The target is acyl carrier protein from Nonomuraea.

Target sequence: MKSEWERSLSRIWAEELGLNAADPHSDFFAAGGTSLQAVRLAGRVRRELRRDMEIDTLVEHPTLGALTAFLARGDSGPATPSRPA

Starting nanobody, numbered sequentially along the chain: DVQLVESGGGLVQPGGSLRLSCAYSGSISGVLFMDWYRQAPGKERELVAGIVIRRGIRADSTNYADSVKGRFTISRDSAKNTVYLQMNSLKPEDTAVYYCNAIQAEGYDHDEYWGQGTQVTVSS

A model of the two together, with the target as the first chain:
């Protein structure tokens, strides 16, 4: 059973790639994801799902399955991202 | 900062080939996305091809617009900090100014950089 945020992540992923449904094993970039789509995805995860996600996280965890697992481990979204500003 | 210098444009007959180069300078931290865009007269700028560059041993990821798949190849030479766009089987429709674009991403922020553009003209 998937949580609300996991369903929302799958939707965001599919929307950014122009797909009807997300394939959890497909690599974002190999599936045709562009740099601007990657930047947008990371921003949407932070804004809409309130989960801490750096832009390079997608490059490190480039499948929906891996990204979901990474985000589930770390955080339900408590802290404002505090990388140097 | 990232600075971009494009080269390799020119005039070519239909069916011909050109290779564009984009030399980038600066230290790469985080992820560097390098893209080629083009803009024909009277048209909007469009993405042609992209490559994701990371320091270390990871293989680069590439992507292409449908209109150029099978004809264009993006690649890089990490020793020279240069990205290439090999353009084969050129058509008059490929006539445009080609721009190198970089997005350097680290943490939650990104910066975008553009080259000056190089003209590609395909005419009979």
């Amino acid at each position: 059973m998937k949580s609300e945020w996991e369903r929302s992540l799958s939707r965001i992923w599919a929307e950014e790639l122009g797909l009807n449904a997300a394939d959890p094993h497909s690599d974002f970039f190999a599936a045709g994801g562009t740099s601007l789509q990657a930047v947008r995805l990371a921003g949407r995860v932070r804004r809409e799902l309130r989960r801490d996600m750096e832009i390079d996280t997608l490059v490190e965890h480039p499948t929906l399955g891996a990204l979901t697992a990474f985000l589930a481990r770390g955080d339900s979204g408590p802290a404002t991202p505090s990388r140097p500003a | 900062d990232v600075q971009l210098v494009e080269s390799g444009g020119g005039l070519v007959q239909p069916g011909g080939s050109l290779r564009l180069s984009c030399a980038y300078s600066g230290s790469i931290s985080g992820v560097l996305f390098m893209d080629w865009y083009r803009q024909a007269p009277g048209k909007e700028r469009e993405l042609v091809a992209g490559i994701v560059i990371r320091r270390g041993i990871r293989a680069d990821s590439t992507n292409y617009a449908d209109s150029v798949k099978g004809r264009f190849t993006i690649s890089r030479d990490s020793a020279k900090n240069t990205v290439y766009l090999q353009m084969n089987s050129l058509k008059p429709e490929d006539t445009a100014v080609y721009y190198c674009n970089a997005i350097q991403a680290e943490g939650y922020d990104h910066d975008e950089y553009w080259g000056q553009g190089t003209q590609v003209t395909v005419s009979s």

Every structure and outcome described here is computed, and none has been measured.

What happens when the starting nanobody takes Phe33Pro/Asp35Asn/Gly107Arg? In CDR1, Phe33 lies against target Phe29, Ser35, Ile55 and Val59, and Asp35 hydrogen-bonds to target Ser35. In CDR3, Gly107 makes a backbone hydrogen bond with target Ile55. Predicted affinity decreases sharply, and the variant cannot be placed reliably. Losing an aromatic ring, a charge or the flexibility of glycine could each be responsible.

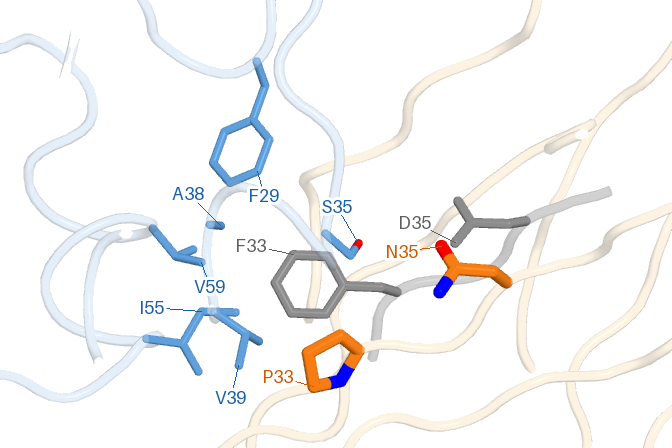
Phe33Pro and Asp35Asn near target Phe29, Ser35, Ile55 and Val59, with old side chains gray, new ones orange and target residues blue. Throughout, dashed lines are the polar contacts of just the one model drawn; some don't hold up in repeat predictions, and the text doesn't count them.

How does Asp35Ser/Tyr108Trp compare with the same parent, the best design so far? Besides replacing the partner of target Ser35, it alters a CDR3 tyrosine that touches target Arg46, Asp52, Met53 and Glu54 and hydrogen-bonds to that aspartate. The predicted effect is strongly negative, again without a dependable pose. Serine may be too short to reach, or tryptophan too bulky.

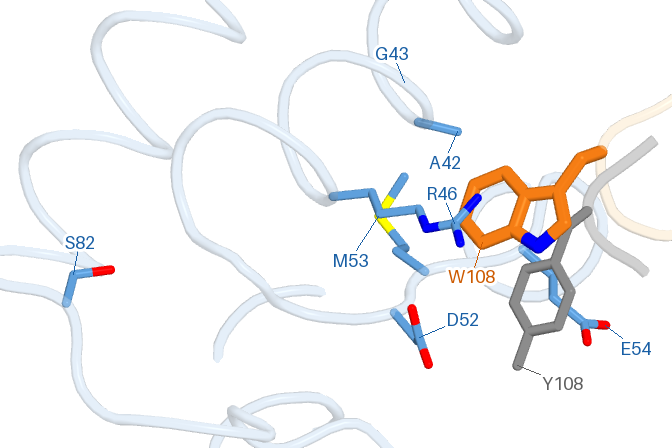
Tyr108Trp beside target Arg46, Asp52, Met53 and Glu54.

What about Asp35Arg/Arg58Leu, which changes the partner of target Ser35 and a CDR2 arginine with no persistent target contact? This pair is predicted to be highly deleterious, and no convincing complex emerges. Position 35 is the likelier culprit, since a short hydrogen-bond acceptor gives way to a long, positive donor.

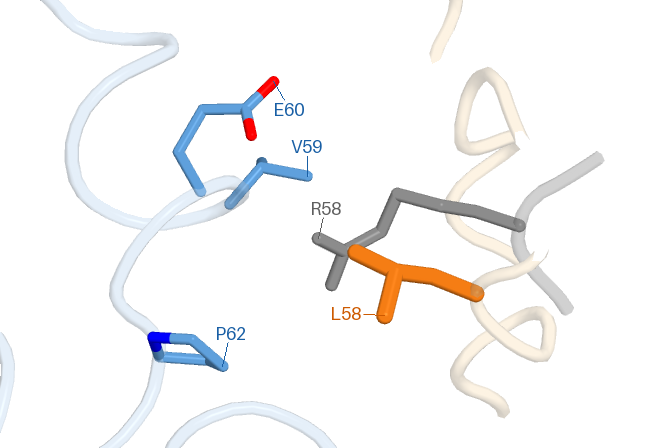
Arg58Leu, overlaid on the parent's pose, near target Val59, Glu60 and Pro62.

What does Ile103Arg/Ala105Leu/Gly107Pro do in CDR3? Ile103 rests on target Ser35 and Leu36, Ala105 touches target Ile55, and Gly107 bonds to that residue's backbone. Predicted affinity decreases steeply, leaving the binding mode uncertain. Proline restricts the backbone and lacks an amide hydrogen, while the other two substitutions add bulk, so the loop may no longer fit.

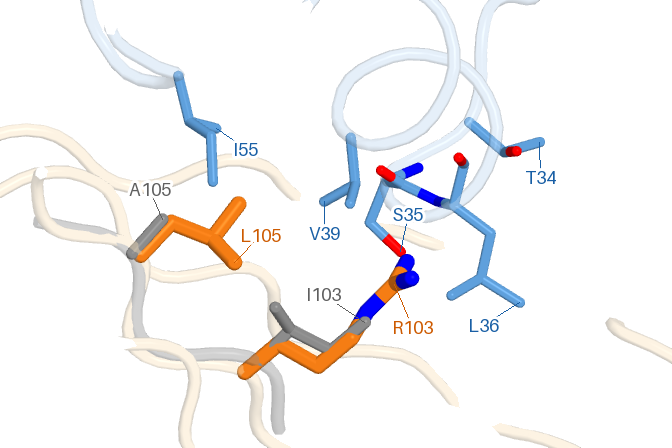
Ile103Arg and Ala105Leu, overlaid on the parent's pose, near target Ser35, Leu36 and Ile55.

Where does Asp35Met/Asp109Glu lead? Asp35 has its bond to target Ser35, whereas Asp109 in CDR3 only grazes target Ile55. The predicted effect is negative, and the pose is unresolved. Methionine is a poor hydrogen-bond partner, and the other substitution is conservative, which casts suspicion on the loss of Asp35.

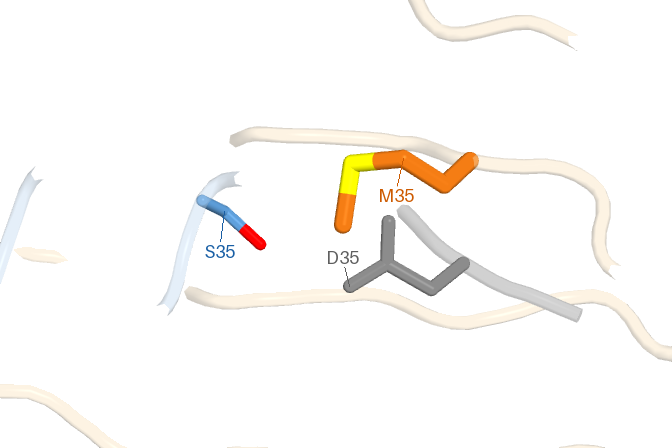
Asp35Met next to target Ser35.

And Val31Ile/Tyr108Leu? Val31 in CDR1 contacts target Asp56 and Val59, while Tyr108 spans target Arg46 and Asp52 through Glu54. Predicted affinity increases greatly, and this variant becomes the parent. Leu108 sits against target Asp52, and its backbone hydrogen-bonds to target Arg46. Ile31 has no lasting contact, but neighboring Leu32 now covers target Ile55, Asp56 and Val59. Binder Arg54 gives up its salt bridge to target Glu60 and pairs with target Asp27, while Ile103 leaves target Leu36. Better burial of the nonpolar patch by Leu32 may explain the gain, though neither substitution can be credited separately.

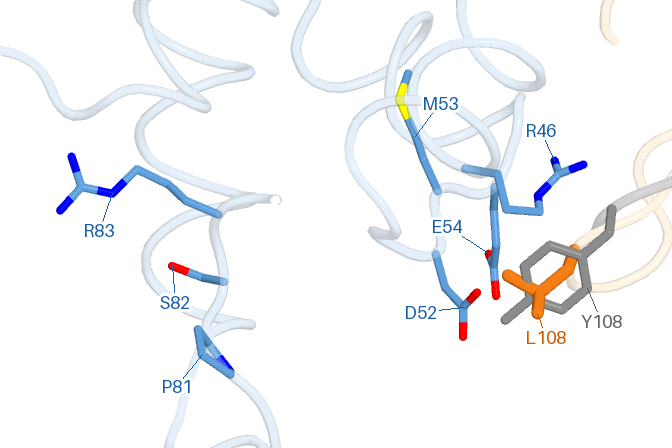
Tyr108Leu beside target Arg46, Asp52, Met53 and Glu54.

How does this parent respond to Phe33Ile/Arg55Gly/Gly107Asp/Leu108Thr? Phe33 now touches target Ala38 as well as its earlier partners, and Arg55 in CDR2 forms a salt bridge with target Glu60. Gly107 brushes target Glu54, and Leu108 engages target Arg46 and Asp52. The combination is predicted to be severely deleterious and yields no trustworthy pose. It removes a ring and a salt bridge and puts an acid near an acidic stretch, any of which might matter.

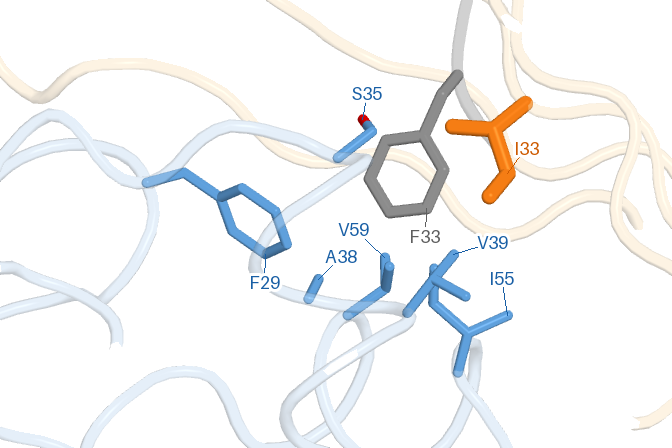
Phe33Ile among target Phe29, Ser35, Ala38, Ile55 and Val59.

What follows from Asp35Arg/Arg55Tyr, which replaces the partners of target Ser35 and Glu60? There is a large decrease in predicted affinity, with no settled placement. Every variant lacking Asp35 has lost its pose, which suggests that its hydrogen bond anchors the nanobody, although it is never substituted alone.

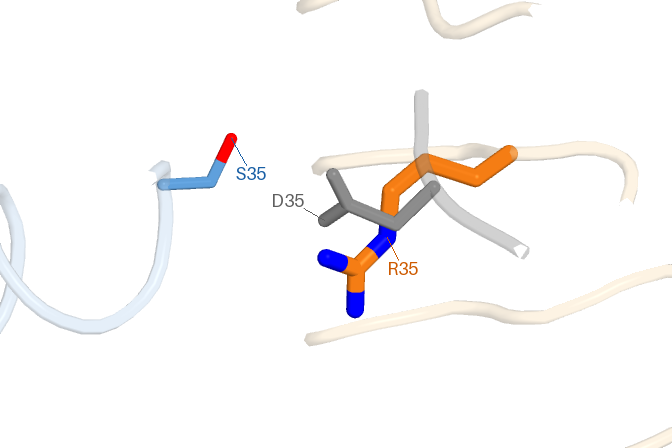
Asp35Arg next to target Ser35.

What of Arg55Ala/Ile103Val/Gly107Ala/Leu108Val? Arg55 pairs with target Glu60, Ile103 skims target Ser35 and Val39, Gly107 skims target Glu54, and Leu108 meets target Arg46 and Asp52. The predicted effect is strongly negative. The pose shifts and Ala55 makes no steady contact. Val103 reaches target Ser35 and Leu36, Ala107 bonds to the backbone of target Ile55, and Val108 lies against target Arg46. Ile31 returns to target Asp56 and Val59 while Leu32 loses its patch, a trade that may outweigh the new contacts.

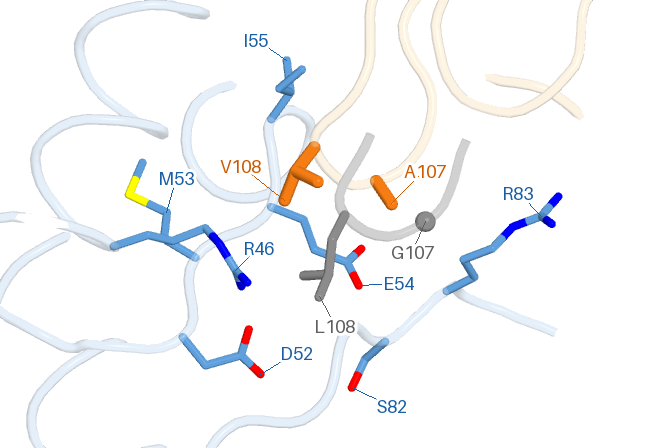
Leu108Val and Gly107Ala near target Arg46, Asp52, Glu54 and Ile55.

How does Phe33Tyr/Gly107Leu fare? Phe33 sits among target Phe29, Ser35, Ala38, Ile55 and Val59, and Gly107 lightly touches target Glu54. Predicted affinity decreases substantially. The nanobody adopts a different pose, with Tyr33 against target Ser35 and Val39 and hydrogen-bonded to the backbone of target Ile55, and Leu107 against target Arg46. The largely nonpolar site may not accommodate a hydroxyl in the original orientation, or leucine may reshape CDR3.

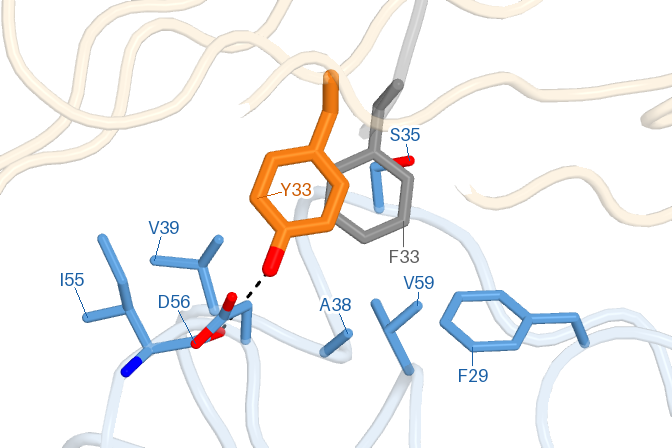
Phe33Tyr among target Phe29, Ser35, Val39, Ile55 and Val59.

What should we expect from Ile53Asn/Ile103Val/Gly107Asn? All three old residues make only glancing contact: Ile53 in CDR2 with target Val59, Ile103 with target Ser35 and Val39, and Gly107 with target Glu54. The variant is predicted to be very deleterious. Both asparagines stay marginal, and Val103 meets target Ser35 and Leu36. The pose slides so that Ile31 touches target Asp56, Arg54 target Val59 and Ala105 target Ile55, but Leu32 comes away. Peripheral residues apparently help decide how the central ones sit.

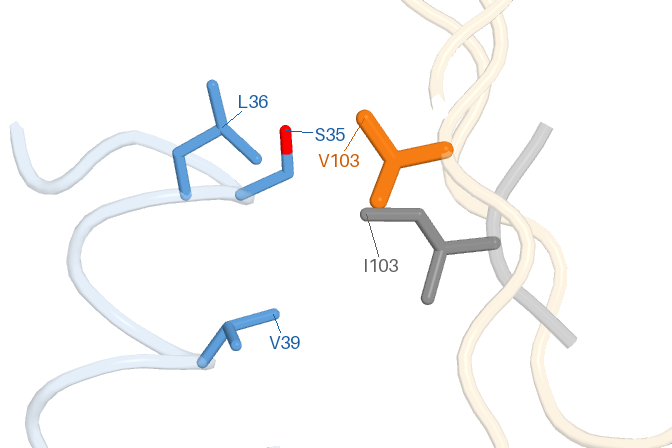
Ile103Val near target Ser35, Leu36 and Val39.

What does Arg54Tyr/Arg58Leu do in CDR2? Arg54 forms a salt bridge with target Asp27 and leans on target Phe29, and Arg58 now touches target Pro62. The predicted effect is large and negative. Tyr54 moves to target Val59 and Glu60, hydrogen-bonding to the latter, and Leu58 loses contact. In the shifted pose, Ile31 again takes over from Leu32. The arginines probably help hold the parent's orientation along this acidic edge.

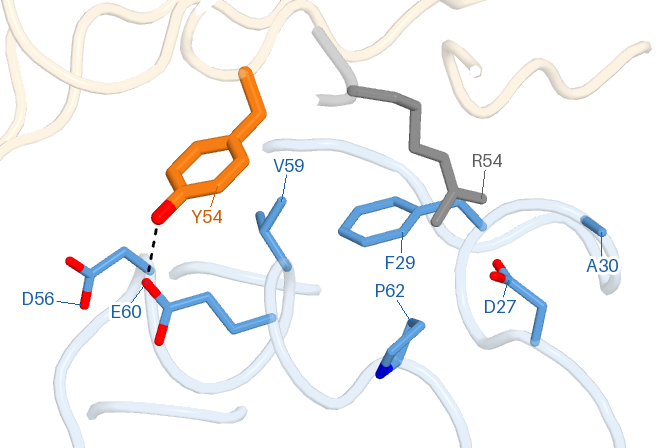
Arg54Tyr near target Asp27, Phe29, Val59 and Glu60.

What comes of Ile53Val/Ala105Gly/Asp109Ser? Ile53 grazes target Val59, Ala105 rests on target Asp56, and Asp109 has no stable partner. The set is predicted to be beneficial and is carried forward as the parent. Gly105 only brushes target Asp56, and Val53 and Ser109 make no persistent contact. Binder Arg55 even loses its salt bridge to target Glu60, so that pairing appears dispensable. The contacts do not explain the gain, although shedding a negative charge near an acidic surface might help.

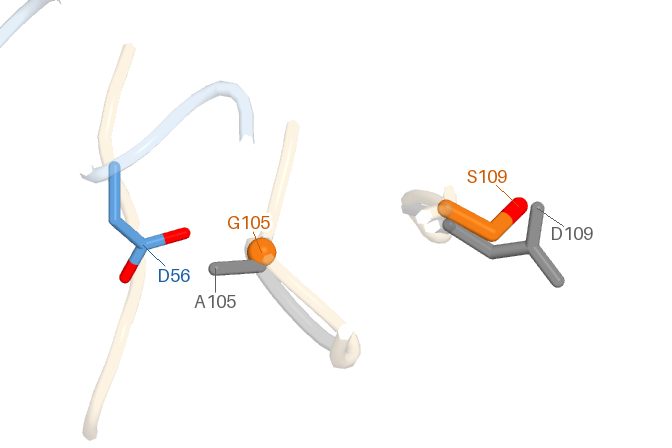
Ala105Gly and Asp109Ser, with target Asp56.

Where does Val52Ile/Ile103Met/Gly107Asn take the design? Val52 in CDR2 lies against target Phe29 and Val59, Ile103 skims target Ser35 and Val39, and Gly107 skims target Glu54. Predicted affinity decreases by a wide margin. Ile52 keeps the same partners, Met103 sits more firmly on its own, and Asn107 remains marginal, while Leu32 loses target Val59. These modest differences hardly account for the drop. Every variant replacing Gly107 has done badly, so the loop may need glycine's backbone freedom.

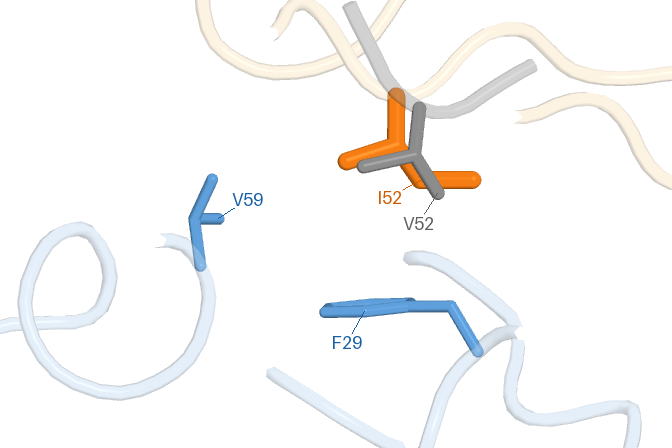
Val52Ile against target Phe29 and Val59.

What about Met34Leu/Gln104Lys/Asp111Ile/Glu112Asp, where none of the old residues, one in CDR1 and three in CDR3, steadily touches the target? The predicted effect is positive, and the variant becomes the parent. The new residues also stay clear of the target, while Phe33 loses target Ala38 and Val52 loses target Val59. Contacts therefore offer no explanation. Better loop support or a more positive net charge are possibilities.

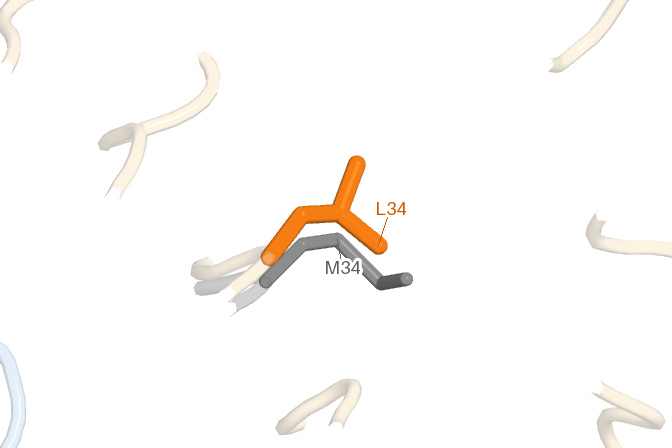
Met34Leu, with no target residue close enough to be drawn.

How does Phe33Trp/Gly105Glu/Gly107Leu compare? Phe33 contacts target Phe29, Ser35, Ile55 and Val59, while the glycines brush target Asp56 and Glu54, respectively. A steep decrease in affinity is predicted. In a different pose, Trp33 keeps the old partners and adds target Ala38 and Val39, but Glu105 and Leu107 have none. The larger ring may force a reorientation, or replacing the glycines may distort CDR3.

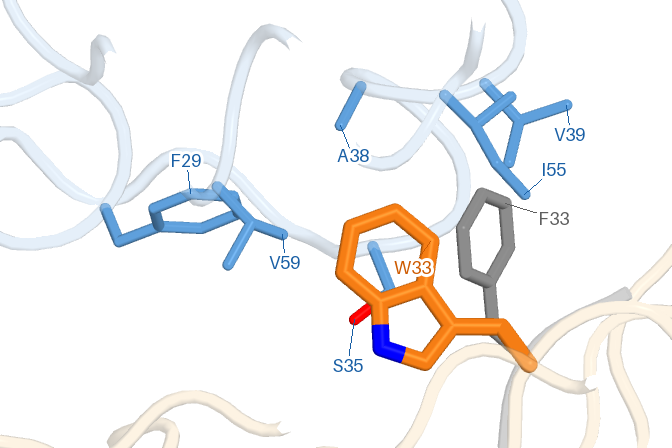
Phe33Trp, with the parent overlaid on the new pose, among target Phe29, Ser35, Ala38, Val39, Ile55 and Val59.

What happens with Leu32Gln/Gly105Arg/Ser109Val? Leu32 covers target Ile55, Asp56 and Val59, while Gly105 grazes target Asp56 and Ser109 grazes target Ile55. This variant is predicted to be strongly deleterious. Arg105 gains a salt bridge to target Asp56, but Gln32 retains only that aspartate, and Val109 makes no lasting contact. Elsewhere, binder Arg54, Leu108 and His110 lose their packing against target Phe29, Asp52 and Val39, respectively. The new ion pair probably cannot repay the lost nonpolar burial.

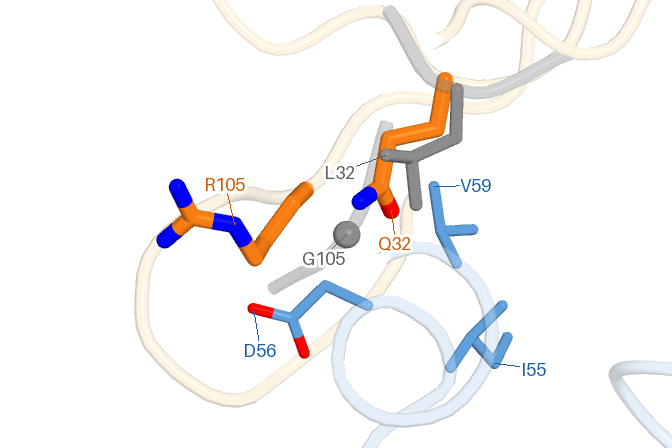
Leu32Gln and Gly105Arg near target Ile55, Asp56 and Val59.

The best design overall thus carries Val31Ile/Met34Leu/Ile53Val/Gln104Lys/Ala105Gly/Tyr108Leu/Asp109Ser/Asp111Ile/Glu112Asp. Its predicted affinity is far above that of the start, and its interface is modelled with confidence.

Final sequence: DVQLVESGGGLVQPGGSLRLSCAYSGSISGILFLDWYRQAPGKERELVAGIVVRRGIRADSTNYADSVKGRFTISRDSAKNTVYLQMNSLKPEDTAVYYCNAIKGEGLSHIDYWGQGTQVTVSS

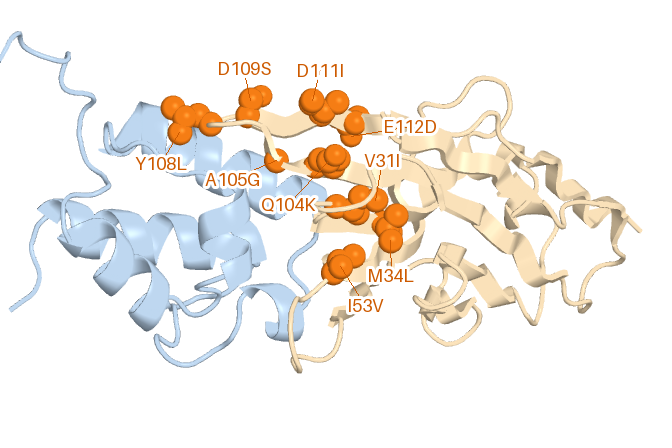
The final complex, with the target pale blue, the binder pale orange and side chains that differ from the start as orange spheres.

So what does this target want from a binder? The predictions favor nonpolar cover for target Phe29, Ile55 and Val59, supplied by binder Leu32 and Phe33 with help from Val52, and a short acidic side chain, Asp35, to hydrogen-bond with target Ser35. In CDR2 they favor arginines: Arg54 pairs with target Asp27, and Arg58 bonds to the backbone of target Val59 and touches target Pro62. In CDR3, Leu108 lies against target Asp52 and His110 against target Val39 and Ile55, with glycine favored at 105 and 107. The framework completes the interface, with Leu47 on target Thr34 and Leu36, Ser61 on target Phe29 and Asn63 on target Thr34.

The predictions disfavor replacing Phe33, Asp35 or Gly107, putting a polar residue at 32, and trading the Leu32 patch for new contacts elsewhere. Since substitutions always come in groups, these preferences are inferred from recurring patterns.